The target is a lipocalin-like domain-containing protein from Pseudomonadota. The site lay on a stretch of β-strands and adjoining loops, offering an 86-residue minibinder both hydrophobic and charged side chains. All structures and binding outcomes here came from computational prediction, and none was measured experimentally.

Target sequence: MLLAGTVVAPASTALAQAAPAPANAVAGTWRMISATVEENGDVSRPYGAHPAGMLVFTTDMHFVEVLTDGDAPRFASDARGRGTGAENRRAMASSIGFFGTYWLDAEGRFAGNRVEGATFPNWIGGVRTTRELTLTVRGDRMSEVFTRPDGGLVRAEFVRVQPSRMQP

Starting binder: MSKKSKKYKPITENEFWKAFFYVDSELFKKGLEFDPNNPEVVKFVREFVKEFEEKEGVEFPEELEKVLDEKDKKEAQKKLKEYFKE

The predicted pose of the binder on its target:
């Protein structure tokens, strides 16, 4: 016999008393599988045909992102900082590293971030909200749409990386 | 205005940004943005801040509420750095 308006099952009682906080939809490690930029109707691949990128969202609300062209040609010199103008321009145009803090909305979805450091200094201090940057998670897939400050429209796809197993 | 009976703690910078992104998210769903000259937005932000204080147990001073309305995010960050002195 069920009691009206009372706790009969533990799961029903827990739900009636308090809702758990929404899960963090973006937490984890993500590997870039594709990216395009659209500018003035022209579509390009800023990280080439084989992007080599990783995006990490930590549970303590930080993010780190490094995106590169997996086929980027090597510099002629092994001395970092000794590249030619052309080598430096190509490397800067086809890569970016940055990090900062991110936040979630009331439903646990990505709501925006602040850039605290970046290899392109013009991004430092940037605040991006869902008006500029959306990250949609469906299972182990994440889709990004991002309007760069210079007007380029980025569309990128990521896949969730499984955690490395630590031996006991 | 003090809320002594509730014993709220002073807001941190991280909690400020949490409020900012929550409010911006809700405004975006409504087709709105932060705007100190739009009465609908000003009212929504004020009501949200009151709810945020109760939910998070923090005191959200009016000085910081005004920073939520700052359209220039570089200026907002500058004001926050000065307020929190880090």
């Amino acid at each position: 016999m069920l009691l009206a308006g009372t706790v009969v099952a533990p799961a029903s009682t827990a739900l009636a008393q308090a809702a758990p906080a929404p899960a963090n939809a973006v937490a984890g490690t993500w590997r870039m599988i594709s990216a395009t930029v659209e500018e003035n109707g022209d579509v390009s691949r800023p990280y080439g045909a084989h992007p080599a990128g990783m995006l990490v969202f930590t549970t303590d609300m930080h993010f780190v992102e490094v995106l590169t062209d997996g086929d980027a040609p090597r510099f002629a010199s092994d001395a970092r900082g000794r590249g030619t103008g052309a080598e430096n321009r190509r490397a800067m145009a086809s890569s970016i590293g940055f990090f900062g803090t991110y936040w979630l909305d009331a439903e646990g979805r990505f709501a925006g971030n602040r850039v605290e450091g970046a290899t392109f200094p013009n991004w430092i201090g940037g605040v991006r909200t869902t008006r500029e940057l959306t990250l949609t998670v469906r299972g182990d897939r994440m889709s990004e749409v991002f309007t760069r400050p210079d007007g380029g429209l980025v569309r990128a796809e990521f896949v969730r990386v499984q955690p490395s197993r630590m031996q006991p | 205005m003090s809320k002594k009976s509730k014993k709220y703690k002073p807001i941190t910078e991280n909690e400020f940004w949490k409020a900012f992104f929550y409010v911006d998210s809700e405004l975006f769903k409504k087709g709105l943005e932060f705007d100190p000259n739009n009465p609908e937005v000003v009212k929504f932000v004020r009501e949200f801040v009151k709810e945020f204080e109760e939910k998070e147990g923090v005191e959200f001073p009016e000085e910081l509420e005004k920073v939520l309305d700052e359209k220039d995010k570089k200026e907002a960050q500058k004001k926050l750095k000065e307020y929190f002195k880090e």

At the start, the binder's first helix laid W17, K18, F20 and F21 across a patch built around target W103, V127 and T129. Binder D24 and K29 formed salt bridges with target R131 and E107, while K73 and Q77 reached target V127 from helix 4. Each round changed the baseline, the best design so far. Changes always refer to the binder.

## Round 1: K18F + F21W

K18F + F21W was predicted to bind far worse, with no reliable placement on the target. K18 had rested against target W103, and F21 had sat among W103, A111, G112, N113, V127 and T129. Tryptophan may have been too large for that space, though neither change was tested alone.

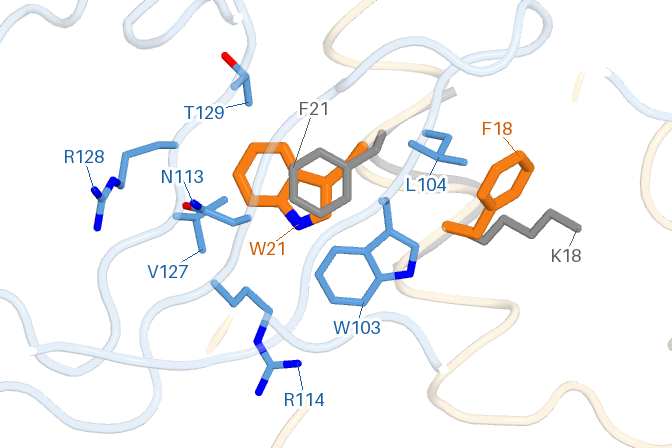
K18F + F21W overlaid on the earlier pose near target W103, N113 and V127, with old side chains gray, new ones orange and target residues blue. Dashes in these pictures mark polar contacts in a single prediction; the discussion ignores those that don't recur across predictions.

## Round 2: Y22P

The calculation strongly disfavored Y22P. Y22 had leaned on target A106, but the proline variant could not be docked convincingly. Proline lacks a backbone NH and probably distorted helix 1 right beside F21.

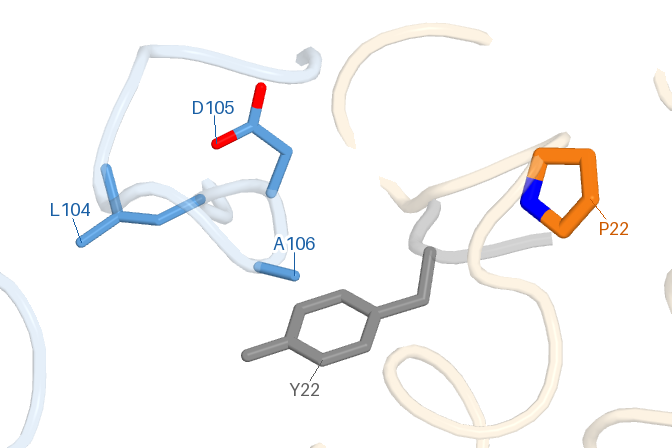
Y22P overlaid on the earlier pose beside target L104, D105 and A106.

## Round 3: N14D + K18Q

N14D + K18Q was predicted to be neutral, so the baseline stayed. Binder N14 had only grazed target T101 and W103, and D14 made no lasting contact. Q18 lay against W103 as lysine had, suggesting that this contact did not require a positive charge.

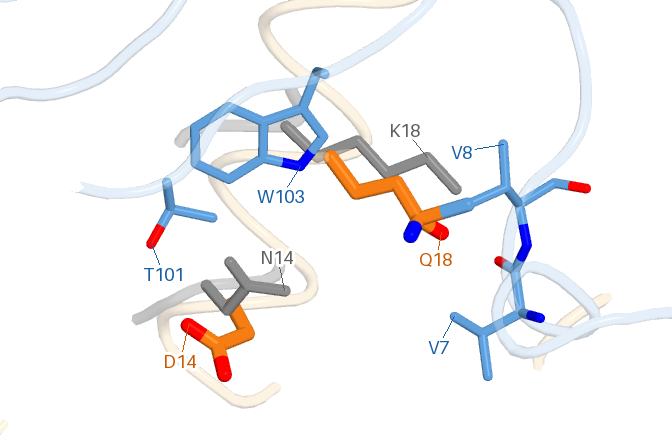
N14D + K18Q with target V7, V8, T101 and W103.

## Round 4: K18F + Y22R

K18F + Y22R was expected to help and became the baseline. The binder repositioned, with F18 still against target W103 and R22 against A106. Phenylalanine may have suited the indole better, and arginine may have suited the acidic D105–E107 loop, but their shares could not be separated. F18's presence here made F21W the likelier culprit in round 1.

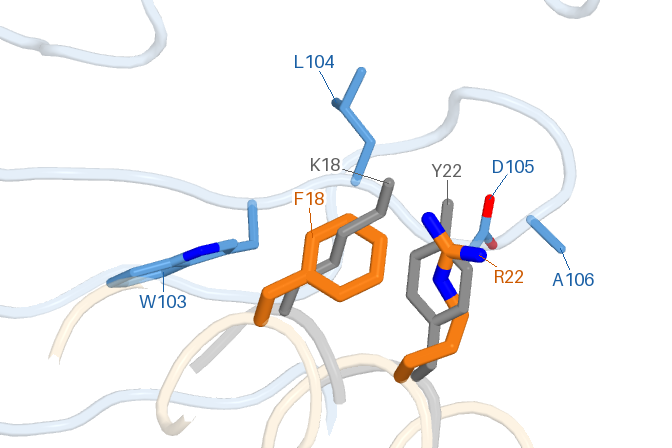
K18F + Y22R with target W103, L104, D105 and A106.

## Round 5: F18Y

F18Y was predicted to be deleterious and was dropped. Tyrosine kept the contact with target W103, although the binding position moved. The added hydroxyl may have been awkward to accommodate, but the contacts showed no clear cause.

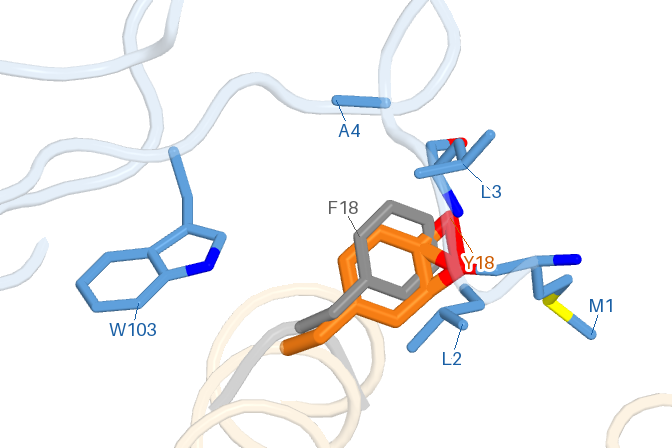
F18Y with target W103 and the N-terminal residues M1 to A4.

## Round 6: E13W

E13W was expected to hurt badly. E13, on helix 1, had only brushed target R114, yet tryptophan left the complex without a dependable arrangement. Added bulk or the loss of a negative charge near that arginine might have been responsible.

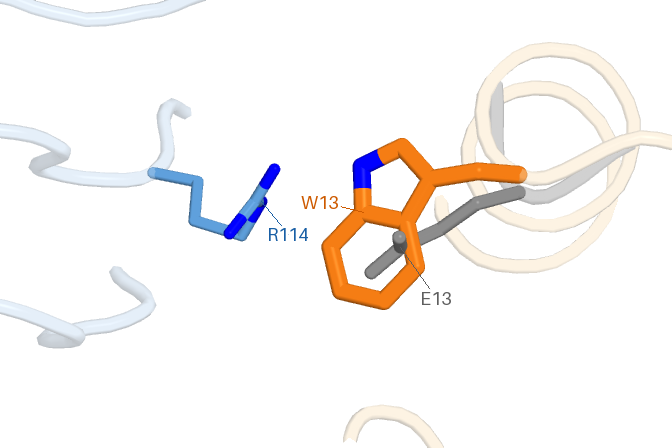
E13W overlaid on the earlier pose beside target R114.

## Round 7: D24L + E26V

For D24L + E26V, the prediction was much worse binding, and no trustworthy complex emerged. D24 had touched target T129 and held R131 through a salt bridge and a backbone hydrogen bond, whereas E26 had merely skimmed A106. Leucine cannot form that salt bridge, making it the stronger suspect, though valine is also a poor helix former.

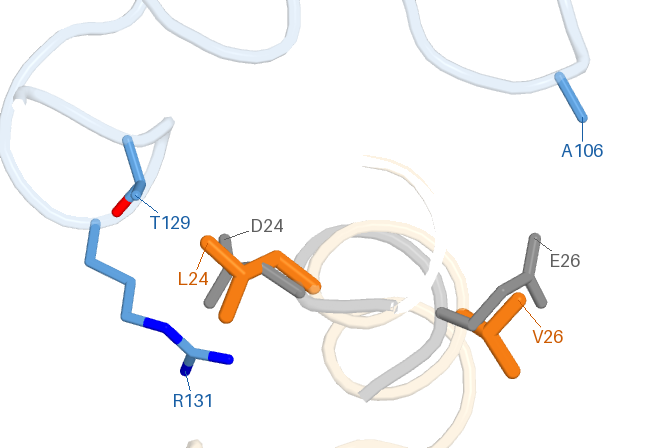
D24L + E26V overlaid on the earlier pose with target A106, T129 and R131.

## Round 8: R22V + D24E

R22V + D24E was heavily disfavored by the calculation, leaving the docking uncertain. R22 had contacted target A106, and D24 had paired with R131. Glutamate kept the charge, so its extra length may have spoiled the geometry, or the β-branched valine may have unsettled the helix.

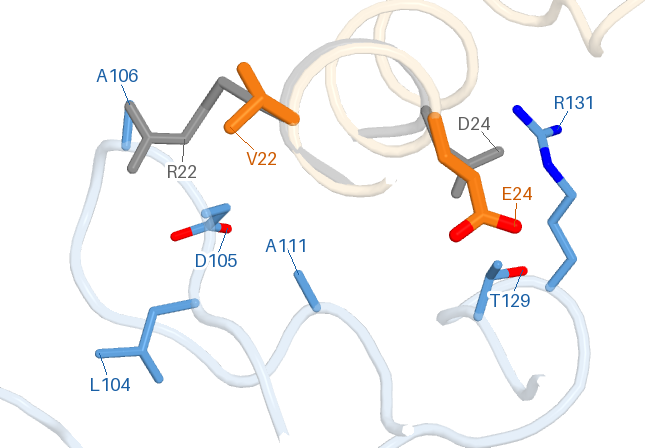
R22V + D24E overlaid on the earlier pose with target A106, T129 and R131.

## Round 9: A76M

A76M was predicted to be beneficial and was carried forward. Neither alanine nor methionine at this helix 4 position engaged the target consistently, so the contacts did not explain the gain. Better packing within the binder was one possibility.

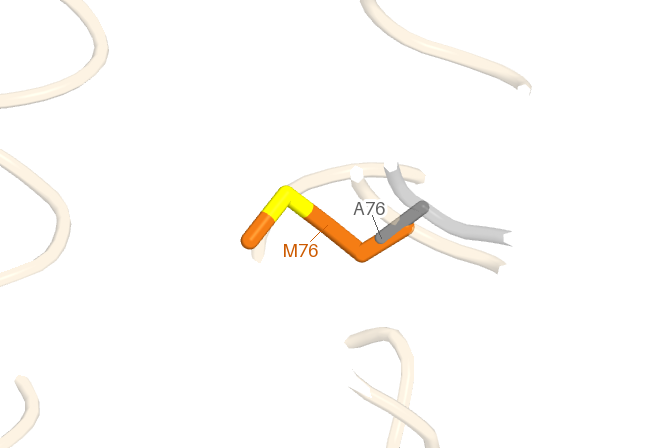
A76M with the old binder overlaid on the new pose and no target residue near enough to draw.

## Round 10: F18Q + R22Y

F18Q + R22Y was predicted to bind worse. Q18 stayed on target W103 and added a hydrogen bond to the L104 backbone, while Y22 touched D105 but not A106, where R22 had reached both. As the binder moved, F21 lost target R114 and K73 lost its hydrogen bond to the V127 backbone. The new bond apparently did not offset these losses.

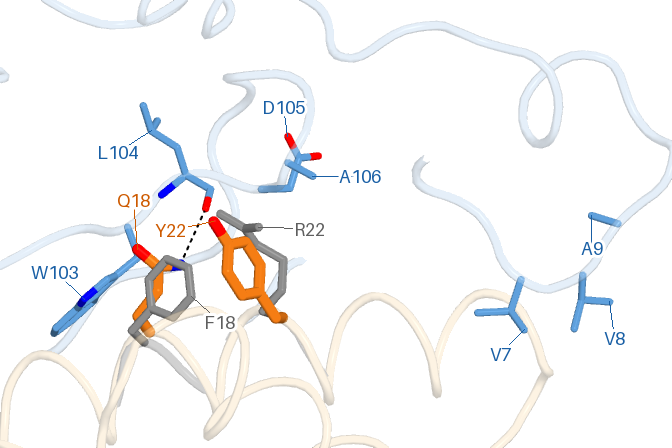
F18Q + R22Y with target W103, L104, D105 and A106.

## Round 11: E33Q + E56P

The calculation came out strongly against E33Q + E56P, finding no credible binding mode. Binder loop residue E33 had been at the fringe of target R131, and E56 had just reached V8. Proline could have disrupted helix 2, although removing a charge near R131 might also have mattered.

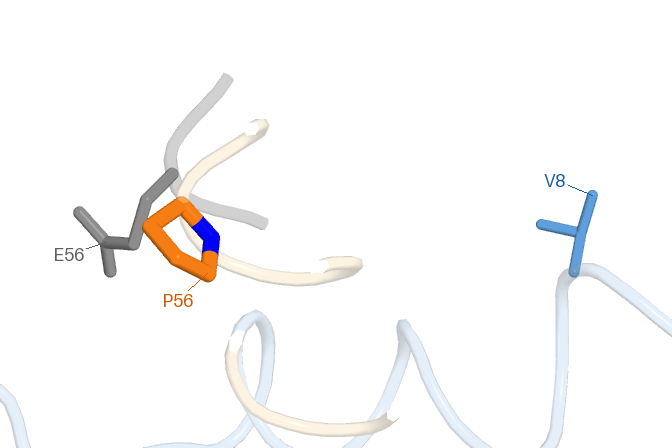
E56P beside target V8.

## Round 12: W17I + F28N

W17I + F28N was predicted to be highly deleterious. W17 had spanned target W103, R114 and V127, but isoleucine reached only W103. The binder shifted and F21 lost R114. N28 kept F28's contact with R131 and gained a hydrogen bond to T130, so losing the broad indole seemed the likelier cause.

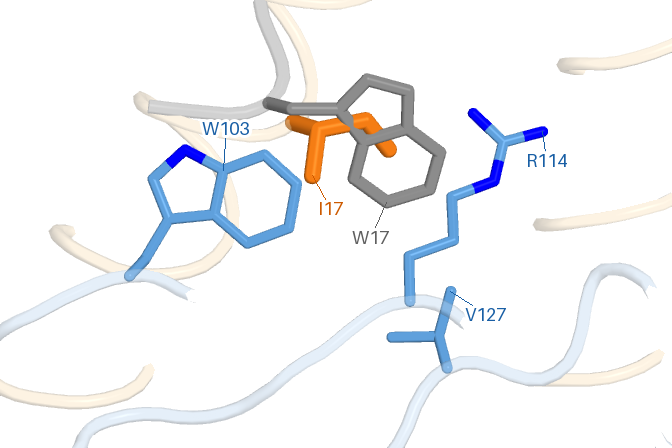
W17I with target W103, R114 and V127.

## Round 13: F20I

On its own, F20I was expected to hurt severely. F20 had covered target V127 and T129, and with isoleucine the binder found no well-defined position. Hydrophobicity alone appeared insufficient, perhaps because the ring's reach and flat shape mattered.

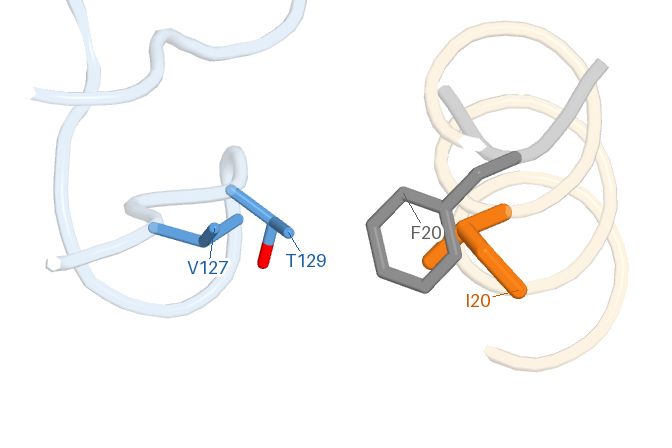
F20I with target V127 and T129.

## Round 14: F52K + K73G

Far worse binding was predicted for F52K + K73G, and the docking became unreliable. K73 had lain against target V127, hydrogen-bonded to its backbone and formed a salt bridge with E132. Glycine removed that whole side chain. F52, on helix 2, had no regular target contact, so lysine there may instead have damaged the binder's fold.

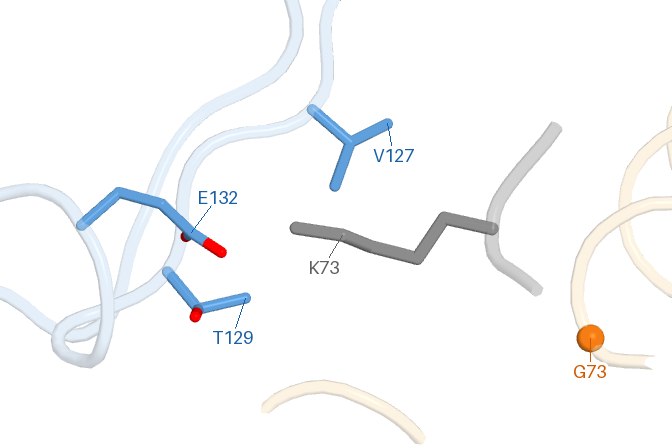
K73G overlaid on the earlier pose with target V127, T129 and E132.

## Round 15: F28K + G31D

F28K + G31D was favored by the calculation and became the baseline. K28 lay along target T130 and R131, where F28 had met only R131. Loop residue 31 stayed off the target before and after. The binder resettled, with F21 picking up target A111 and Q77 hydrogen-bonding to R114, while K73 gave up its hydrogen bond and salt bridge. The gain may have come from this overall fit, and neither change could be credited alone.

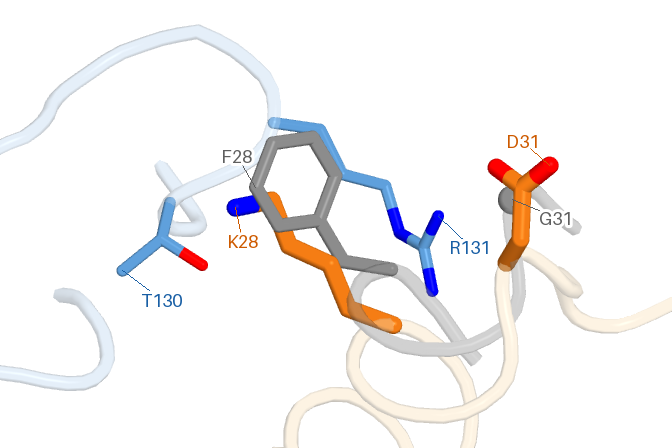
F28K + G31D with target T130 and R131.

## Round 16: F21Y + E26K

F21Y + E26K was predicted to bind much worse, yielding no convincing complex. E26 had sat near the like-charged target E107, so lysine might have eased a repulsion. F21, however, had been closely surrounded by target residues including W103, G112 and V127. As with tryptophan, a larger and more polar ring may not have fitted, though E26K was not ruled out.

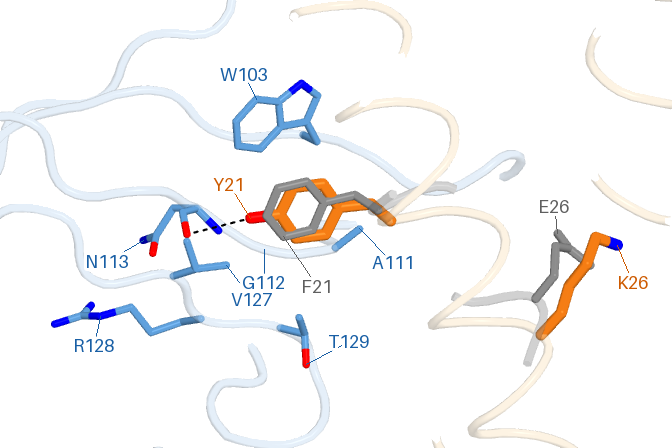
F21Y + E26K with target W103, G112, N113, V127 and T129.

## Round 17: L27F + K73L

L27F + K73L was expected to hurt greatly. Binder residue 27 remained marginal to target R131, and L73 touched V127 as lysine had. The binder moved, gaining contacts from R22 to the target L104 backbone, E26 to A14 and F44 to A11. It also lost F21's contact with R114, K28's with R131 and D24's backbone hydrogen bond to R131, which plausibly cost more.

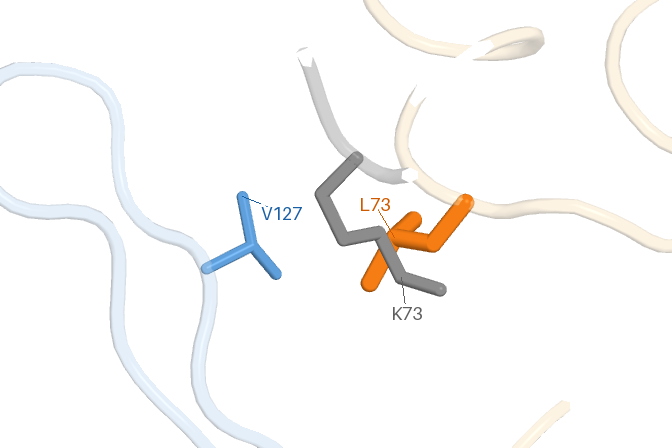
K73L beside target V127.

## What the predictions favored

The best design came from round 15 and carried K18F + Y22R + F28K + G31D + A76M. It was predicted to bind far better than the starting binder, with a confidently modelled interface.

Final binder: MSKKSKKYKPITENEFWFAFFRVDSELKKKDLEFDPNNPEVVKFVREFVKEFEEKEGVEFPEELEKVLDEKDKKEMQKKLKEYFKE

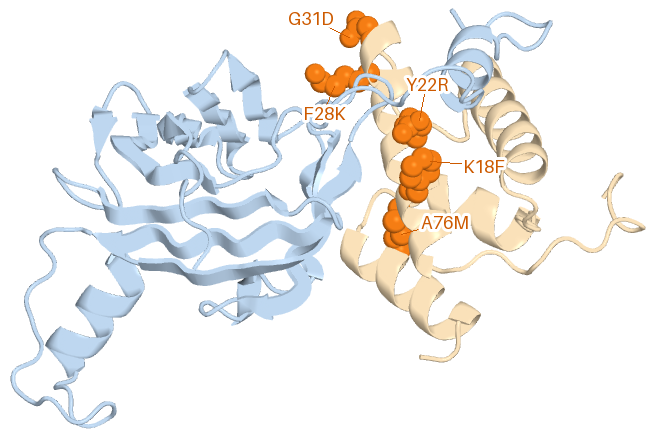
The final complex, with the target pale blue, the binder pale orange and side chains differing from the start as orange spheres.

The predictions favored an aromatic face on helix 1: W17 across target W103, R114 and V127, F18 on W103, F20 on T129, and F21 in the middle of the patch. Around it, they favored D24 paired with target R131, R22 along D105 and A106, and K28 along T130 and R131. Helix 4 supplied K73 against V127, Q77 hydrogen-bonded to R114 and G125, and M76 away from the interface. Binder K29's salt bridge to target E107 and L32's backbone bond to R131 persisted but were never tested.

The calculation argued against tyrosine at 18, isoleucine at 20 and proline within helices. Enlarging F21, shrinking W17 and replacing D24 or K73 also looked risky, although that evidence came only from paired changes. New hydrogen bonds did not rescue designs that lost their modelled hold on the central patch.